The target was a DUF2283 domain-containing protein. The site on it lay mainly across β-strands bearing Tyr, Phe and polar side chains, together with neighbouring loops and the edge of a helix. The binder was a nanobody of 116 residues, numbered here sequentially rather than by an antibody scheme.

Target sequence: MNSVRITYDSEGDTLYISFGQPRGGTGYQISDQILLRLEPAGCVPVGLTIFNFLHHINSGQGIELDDVDDDLATALASKPVSQFLRVRKHNGKLAAYLREPSLREAVST

Starting nanobody: EVQLVESGGGQVETGGSLRLSCQASGSISSISQLAWFRQRPGKEREFVATISSSGSYKTYGSSVKGRFTISRDNAKSTVYLQMNSLKPEDTAVYYCYAELGNRHSWGQGTQVTVSS

Modelled complex:
């Protein structure tokens, strides 16, 4: 699978998404709810973790982002991440919105 | 599977300090990221601090920045949270969290109670 792997941990309400083959990277906590993993040598996303997932997807509210530099912004706009997160400016700050159709299927299992 | 065990919780007075430890056991060769979260009474889990495998990336939640310090000892497979200038608002169950390649794990939690 080339390819997105999604795991949901119901005990911790944690959605864990991997892009492509498992590999190492650095996780950047860009909000209290979102950890974005990048390859060490660039802005290529290798994974995405969403904490308190059901709470935020059910509310539909945007998740305010902090400390997003150019590399993180590039990764957020890239196709594997943008399939799950839509980033918009909200009240002068960046906010991420969970893309419901793609993500709700992960928790139906 | 990696197992995470927190320790160092307890009761402390306002202004005091505590040091939490989280020891990883099991298949630990691939731990890439360690973090602390907490759950205050009636609240969802909230981010406290994270540290990358090299230690080169650290960040903190806004409510603890300047008061808490995360560190790790890779030889002991342990992450620490030094908590200074504690406030009653820091009362919570503190959870260790780890990411390992394509998997993640949560600890069972340790209680911290800050009395006035």
């Amino acid at each position: 699978m080339n390819s997105v792997r999604i795991t949901y941990d119901s005990e911790g309400d944690t959605l864990y998404i991997s892009f492509g083959q498992p590999r190492g990277g650095t996780g950047y906590q860009i909000s209290d709810q979102i950890l974005l993993r990048l390859e060490p040598a660039g802005c290529v996303p290798v994974g995405l973790t969403i904490f308190n997932f059901l709470h935020h997807i059910n509310s539909g509210q945007g998740i305010e982002l902090d400390d997003v530099d150019d590399d993180l912004a590039t990764a957020l706009a890239s196709k594997p991440v943008s399939q799950f997160l839509r980033v918009r400016k909200h009240n002068g700050k960046l906010a991420a919105y969970l893309r419901e159709p793609s993500l709700r299927e992960a928790v139906s299992t | 599977e990696v197992q995470l065990v927190e320790s160092g919780g307890g009761q402390v007075e306002t202004g005091g300090s505590l040091r939490l430890s989280c020891q990883a056991s099991g298949s630990i060769s691939s731990i890439s990221q360690l973090a602390w979260f907490r759950q205050r009474p009636g609240k969802e889990r909230e981010f406290v601090a994270t540290i990358s495998s090299s230690g080169s990336y650290k960040t903190y939640g806004s409510s603890v920045k300047g008061r808490f310090t995360i560190s790790r000892d890779n030889a002991k497979s342990t992450v620490y949270l030094q908590m200074n200038s504690l406030k009653p608002e820091d009362t919570a169950v503190y959870y260790c969290y780890a990411e390992l390649g394509n998997r993640h794990s949560w600890g069972q939690g340790t209680q911290v109670t800050v009395s006035s």

All structures and effects on binding were computed rather than measured, and may be mistaken. Each mutant carried one substitution in the nanobody and was compared with the parent sequence, meaning the best design up to that point.

## Mutant 1: Ser52

The first substitution, in CDR2, was serine 52 to aspartate. The serine only grazed the target's Thr26. This mutant scored below the parent sequence. Aspartate made the same marginal contact, while the binder's Tyr57 lost its hydrogen bond to the target's Gln29 backbone, so the added charge may have disturbed CDR2 without finding a partner.

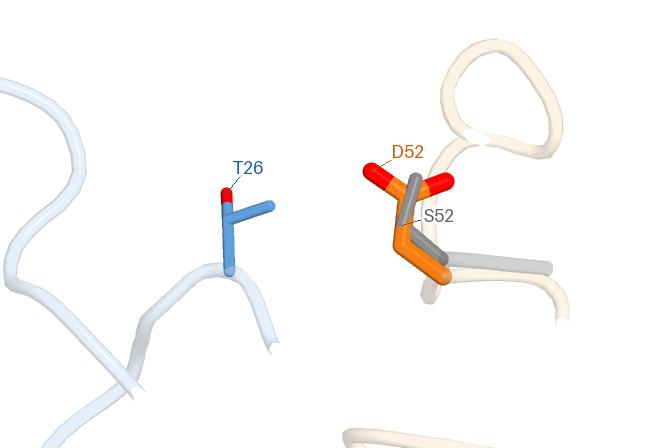
Serine 52 to aspartate beside Thr26, with the old side chain in gray, the new one in orange and target residues in blue. Each close-up shows one of several predicted models, with close polar atoms joined by dashes; some don't hold up in repeat predictions, and the text doesn't count them.

## Mutant 2: Arg103

In CDR3, arginine 103 to glycine removed a side chain that barely reached the target's Tyr16. The mutant scored above the parent sequence and replaced it. Glycine was equally peripheral, but the backbone hydrogen bond to Tyr16 passed from the binder's Gly101 to Leu100, and its Glu44 bonded to the target's His56. Glycine's flexibility perhaps let the loop settle more comfortably.

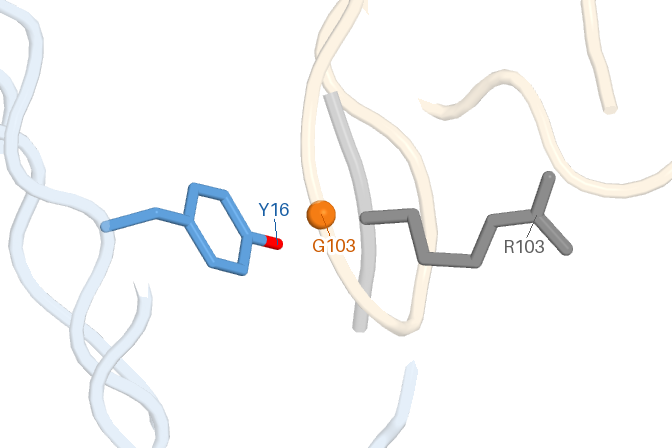
Arginine 103 to glycine, near the target's Tyr16.

## Mutant 3: Tyr57

Tyrosine 57 to leucine altered a CDR2 residue that packed against the target's Thr26 and Tyr28 and hydrogen-bonded to the Gln29 backbone. It scored below the parent sequence. Leucine kept only the Tyr28 contact, probably because it lacked both the ring's breadth and a hydroxyl.

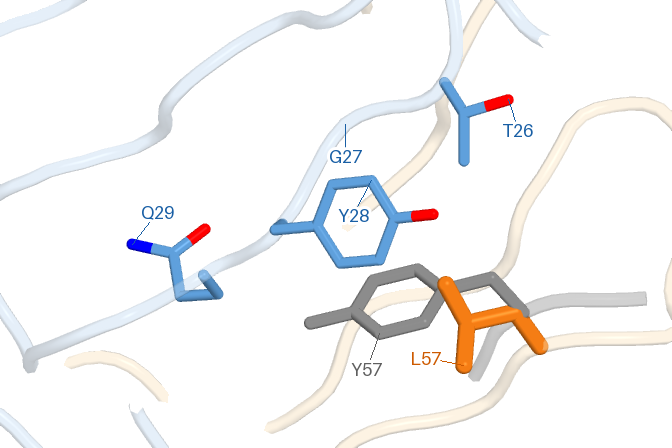
Tyrosine 57 to leucine, with target residues Thr26 to Gln29.

## Mutant 4: His104

Histidine 104 to tyrosine enlarged a CDR3 ring that hydrogen-bonded to the target's Asp9 and lay against Asp9, Thr14 and Tyr16. The result fell below the parent sequence. Tyrosine reached Thr7 but gave up Thr14 and the bond to Asp9, suggesting that the smaller imidazole was better placed to pair with the carboxylate.

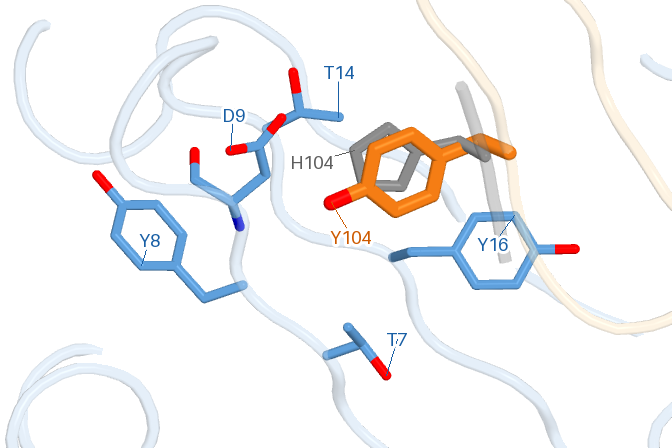
Histidine 104 to tyrosine, near the target's Thr7, Asp9, Thr14 and Tyr16.

## Mutant 5: Ser32

Serine 32 to isoleucine changed a CDR1 residue in faint contact with the target's Gly25. The mutant scored about level with the parent sequence, which was retained. Isoleucine merely brushed Gly24, Gly25 and Arg37, apparently finding little hydrophobic surface to cover.

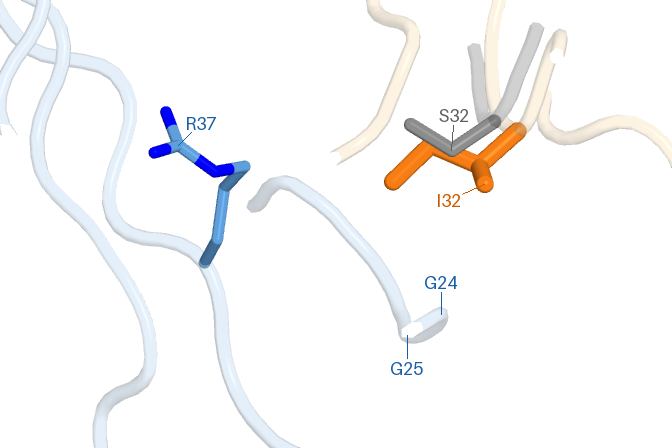
Serine 32 to isoleucine, with the target's Gly24, Gly25 and Arg37.

## Mutant 6: Tyr57

Tyrosine 57 to serine exchanged the side chain spanning the target's Thr26, Tyr28 and Gln29 for a small alcohol. This scored far below the parent sequence. Serine made no stable contact, its hydroxyl presumably too close to the binder's backbone to reach across.

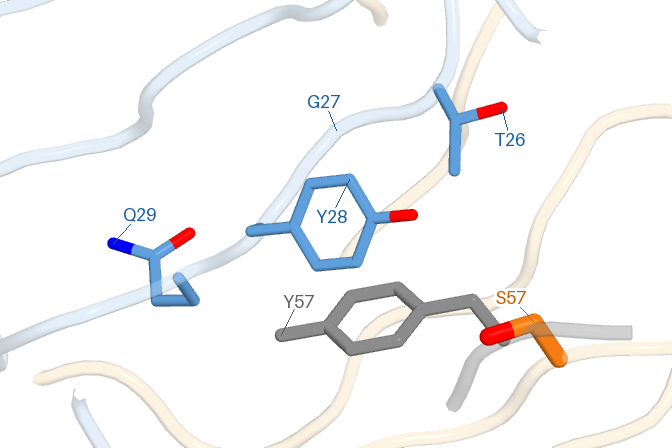
Serine in place of tyrosine 57, opposite the target's Thr26 to Gln29.

## Mutant 7: Tyr57

Tyrosine 57 to glutamine offered the same target residues a longer polar side chain. The mutant ended far below the parent sequence. Glutamine only skimmed Tyr28, so length and hydrogen-bonding capacity seemed unable to replace a flat, rigid ring.

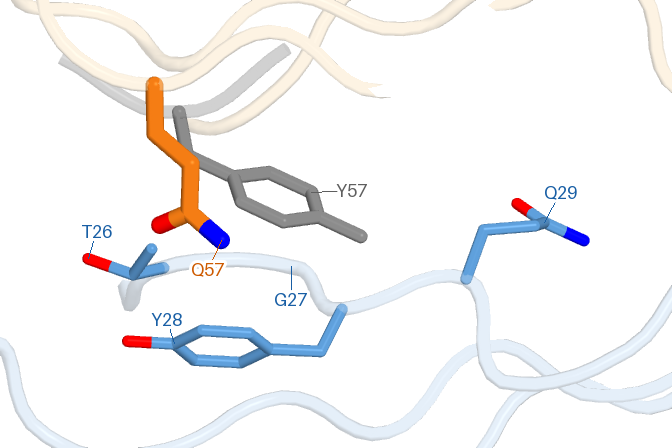
Tyrosine 57 to glutamine, beside the target's Thr26 to Gln29.

## Mutant 8: Asn102

Asparagine 102 to isoleucine affected a CDR3 residue resting on the target's Pro22. The score was essentially unchanged, and the parent sequence stood. Isoleucine also rested on Pro22, a contact that apparently accepted polar and nonpolar side chains alike. Nearby, the binder's Glu99 traded a hydrogen bond to the target's Thr49 for one to Tyr16.

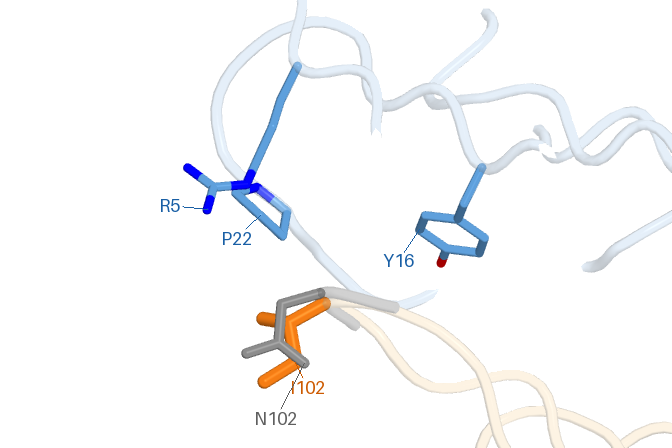
Asparagine 102 to isoleucine, with the target's Arg5, Tyr16 and Pro22.

## Mutant 9: Tyr57

Tyrosine 57 to glycine deleted the side chain that met the target's Thr26, Tyr28 and Gln29. The mutant scored far below the parent sequence. No steady contact remained at this position, consistent with the side chain having supplied the interaction.

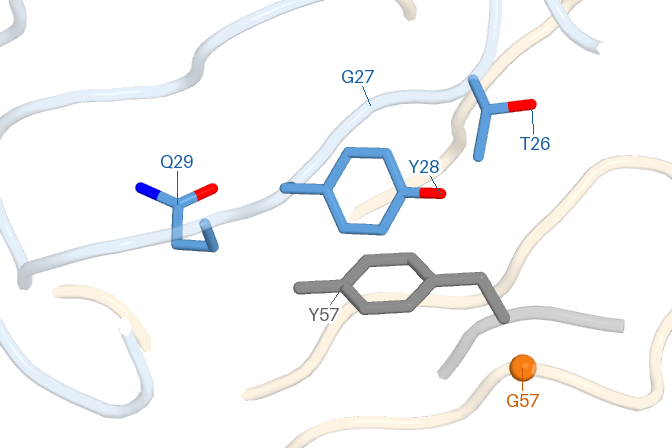
Tyrosine 57 to glycine, facing the target's Thr26 to Gln29.

## Mutant 10: Gln33

In CDR1, glutamine 33 to histidine replaced an amide that packed on the target's Gly27 and hydrogen-bonded to its backbone. It scored below the parent sequence. Histidine kept the packing but not the bond, and the binder's Tyr57 lost its bond to the target's Gln29. The ring may have been unable to reproduce the amide's geometry.

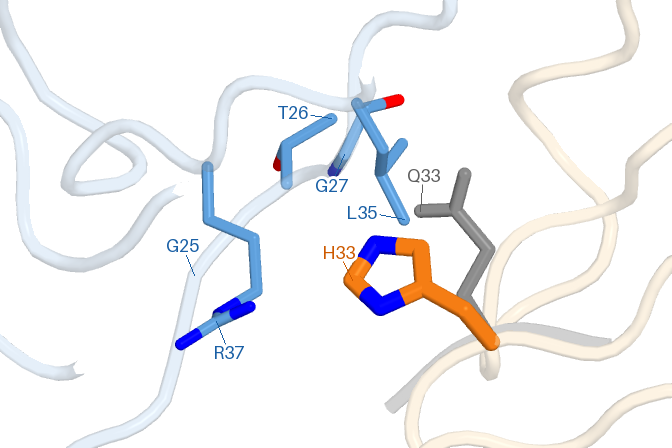
Glutamine 33 to histidine, near the target's Gly25 to Gly27, Leu35 and Arg37.

## Mutant 11: Tyr57

Tyrosine 57 to valine put a short, branched side chain where the ring had engaged the target's Thr26, Tyr28 and Gln29. The outcome was far below the parent sequence. Valine held only Thr26. Since leucine had kept Tyr28 and suffered less, Tyr28 may have been the more valuable packing partner.

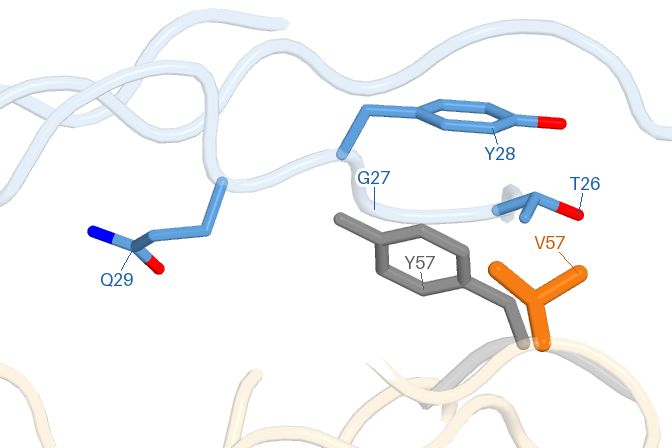
Valine replacing tyrosine 57, with the target's Thr26 to Gln29.

## Mutant 12: Tyr97

At the base of CDR3, tyrosine 97 to lysine replaced a ring lying against the target's Phe51. This mutant scored far below the parent sequence. Its complex could not be modelled with confidence, so no new contacts could be assigned. A flexible cation was plausibly a poor substitute in an aromatic cluster that included the binder's Phe37 and Trp106.

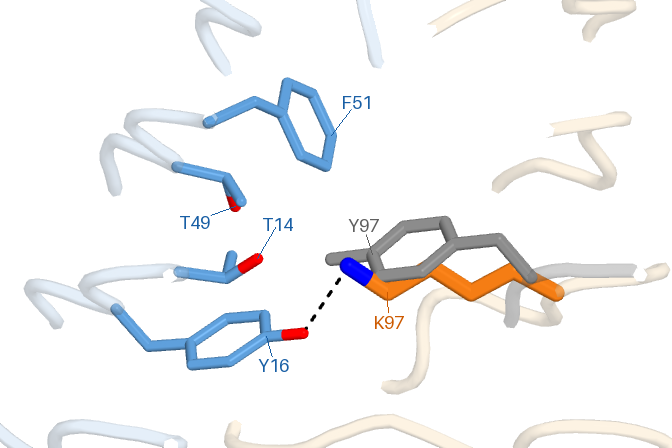
Tyrosine 97 to lysine, with the target's Thr14, Tyr16, Thr49 and Phe51.

## Mutant 13: Thr50

Threonine 50 to serine removed a methyl group from a CDR2 residue with no stable target contact. The score dropped far below that of the parent sequence. Serine grazed the target's Gln29, which did not explain the loss. However, the binder's Gln33 lost its bond to the target's Gly27 and Tyr57 left Thr26, so threonine may have supported these neighbours.

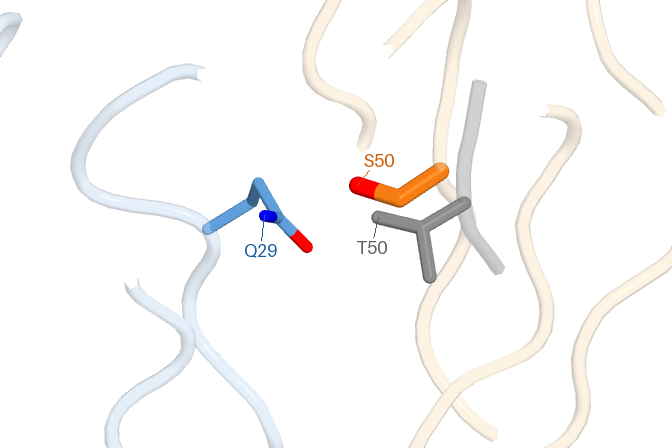
Threonine 50 to serine, near the target's Gln29.

## Mutant 14: Gln33

Glutamine 33 to methionine made the residue bonded to the target's Gly27 backbone nonpolar. The mutant scored far below the parent sequence. Methionine packed on Gly27 and Leu35 but formed no hydrogen bond, and the binder's Tyr57 lost contact with the target's Thr26. Extra hydrophobic contact seemed poor compensation for the amide.

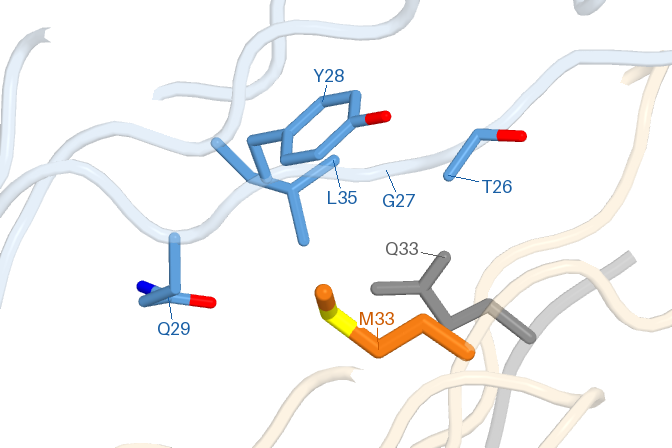
Glutamine 33 to methionine, with the target's Thr26 to Gln29 and Leu35.

## Mutant 15: Tyr97

Tyrosine 97 to methionine set an uncharged, flexible chain in place of the ring on the target's Phe51. It came out far below the parent sequence. Methionine still touched Phe51, but the binder's Leu100 lost its bond to the target's Tyr16, and Glu44 approached the like-charged Asp13 of the target. The ring probably helped orient the whole nanobody.

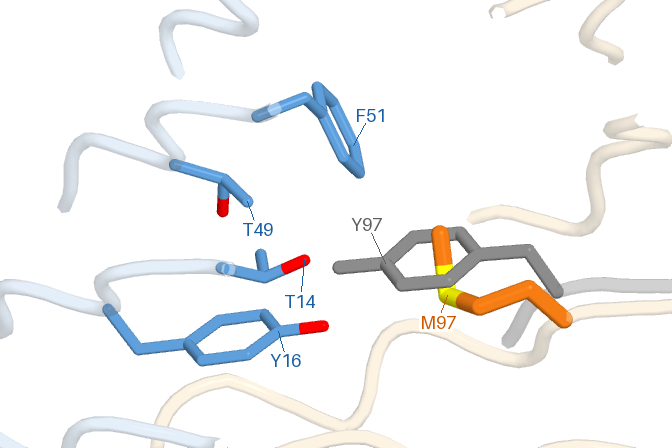
Tyrosine 97 to methionine, near the target's Tyr16 and Phe51.

## Mutant 16: Ser32

Serine 32 to aspartate introduced a charge where serine had grazed the target's Gly25. The mutant roughly matched the parent sequence and was not carried forward. Aspartate packed on Gly24 and Gly25 and bonded to the Gly25 backbone, gains perhaps offset by the cost of stripping water from a carboxylate.

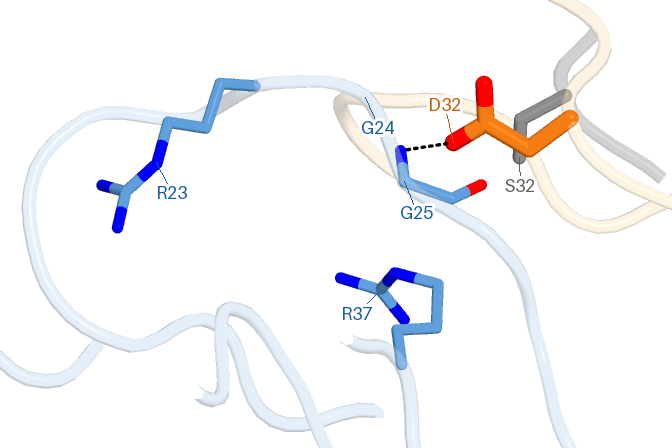
Serine 32 to aspartate, with the target's Arg23 to Gly25 and Arg37.

## Mutant 17: Gln33

Glutamine 33 to asparagine shortened the amide side chain that packed on and bonded to the target's Gly27. This mutant scored above the parent sequence and succeeded it. Asparagine kept both interactions. The binder's Ser32, Leu100 and Gly101 gained hydrogen bonds to the target's Gly25, Arg37 and Tyr16 respectively, although the bond from Glu44 to His56 disappeared. The shorter amide may have let CDR1 and CDR3 sit closer to the target.

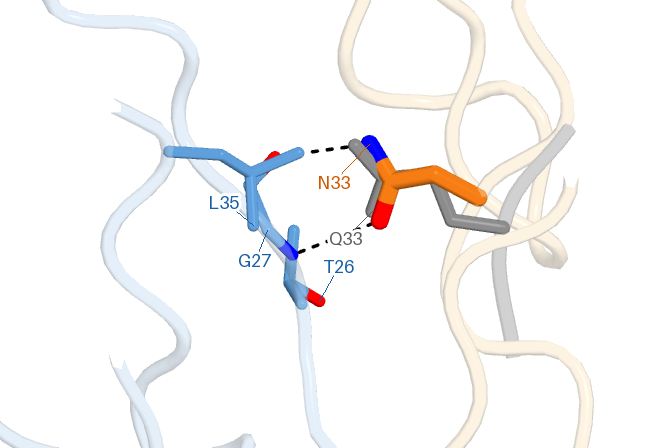
Glutamine 33 to asparagine, beside the target's Thr26, Gly27 and Leu35.

## Mutant 18: Tyr97

Tyrosine 97 to arginine replaced the ring on the target's Phe51 with a long side chain ending in a planar cation. It scored far below the parent sequence. Arginine touched Phe51 and bonded to Tyr16, but the binder's Glu99 and Leu100 lost contacts with that tyrosine. As with methionine, reaching Phe51 was apparently insufficient without the aromatic ring.

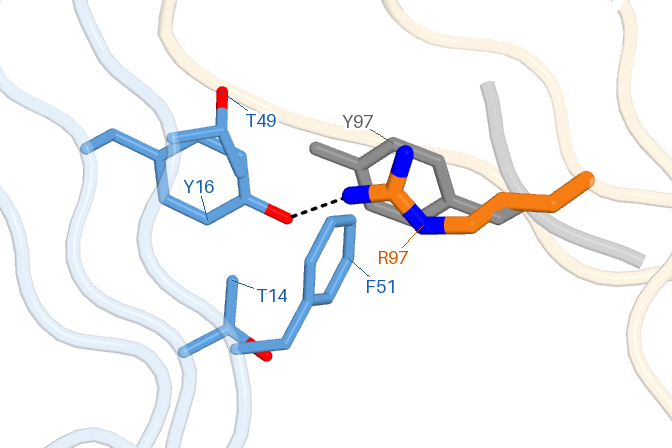
Tyrosine 97 to arginine, near the target's Tyr16 and Phe51.

## The final design and the site's preferences

The best design combined arginine 103 to glycine with glutamine 33 to asparagine. It scored far above the starting nanobody, and its interface was predicted with confidence.

Final nanobody: EVQLVESGGGQVETGGSLRLSCQASGSISSISNLAWFRQRPGKEREFVATISSSGSYKTYGSSVKGRFTISRDNAKSTVYLQMNSLKPEDTAVYYCYAELGNGHSWGQGTQVTVSS

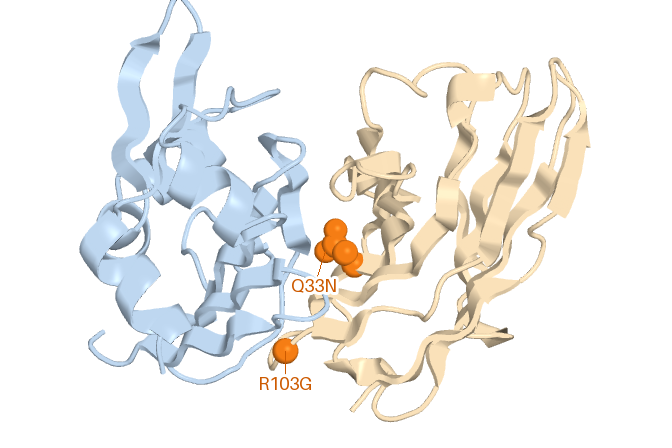
The final complex, with the target in pale blue, the binder in pale orange and the substituted side chains as orange spheres.

The predictions favoured two tyrosines on the binder: Tyr57, spanning the target's Thr26, Tyr28 and Gln29, and Tyr97, against Phe51. They also favoured a short amide at position 33 for the target's Gly27 backbone, histidine at 104 for Asp9, and glycine at 103, in a CDR3 stretch whose backbone bonded to Tyr16. The binder's Phe37 and Trp106 on Phe51, and its Glu99 salt bridge to Arg37, persisted in the final model but were never varied.

Binder positions 32 and 102 tolerated the substitutions tried, without benefit. The changes to avoid, by these predictions, were non-aromatic replacements for either tyrosine, histidine or methionine at 33, tyrosine at 104, aspartate at 52, and shortening Thr50 to serine, even though that threonine made no steady contact with the target.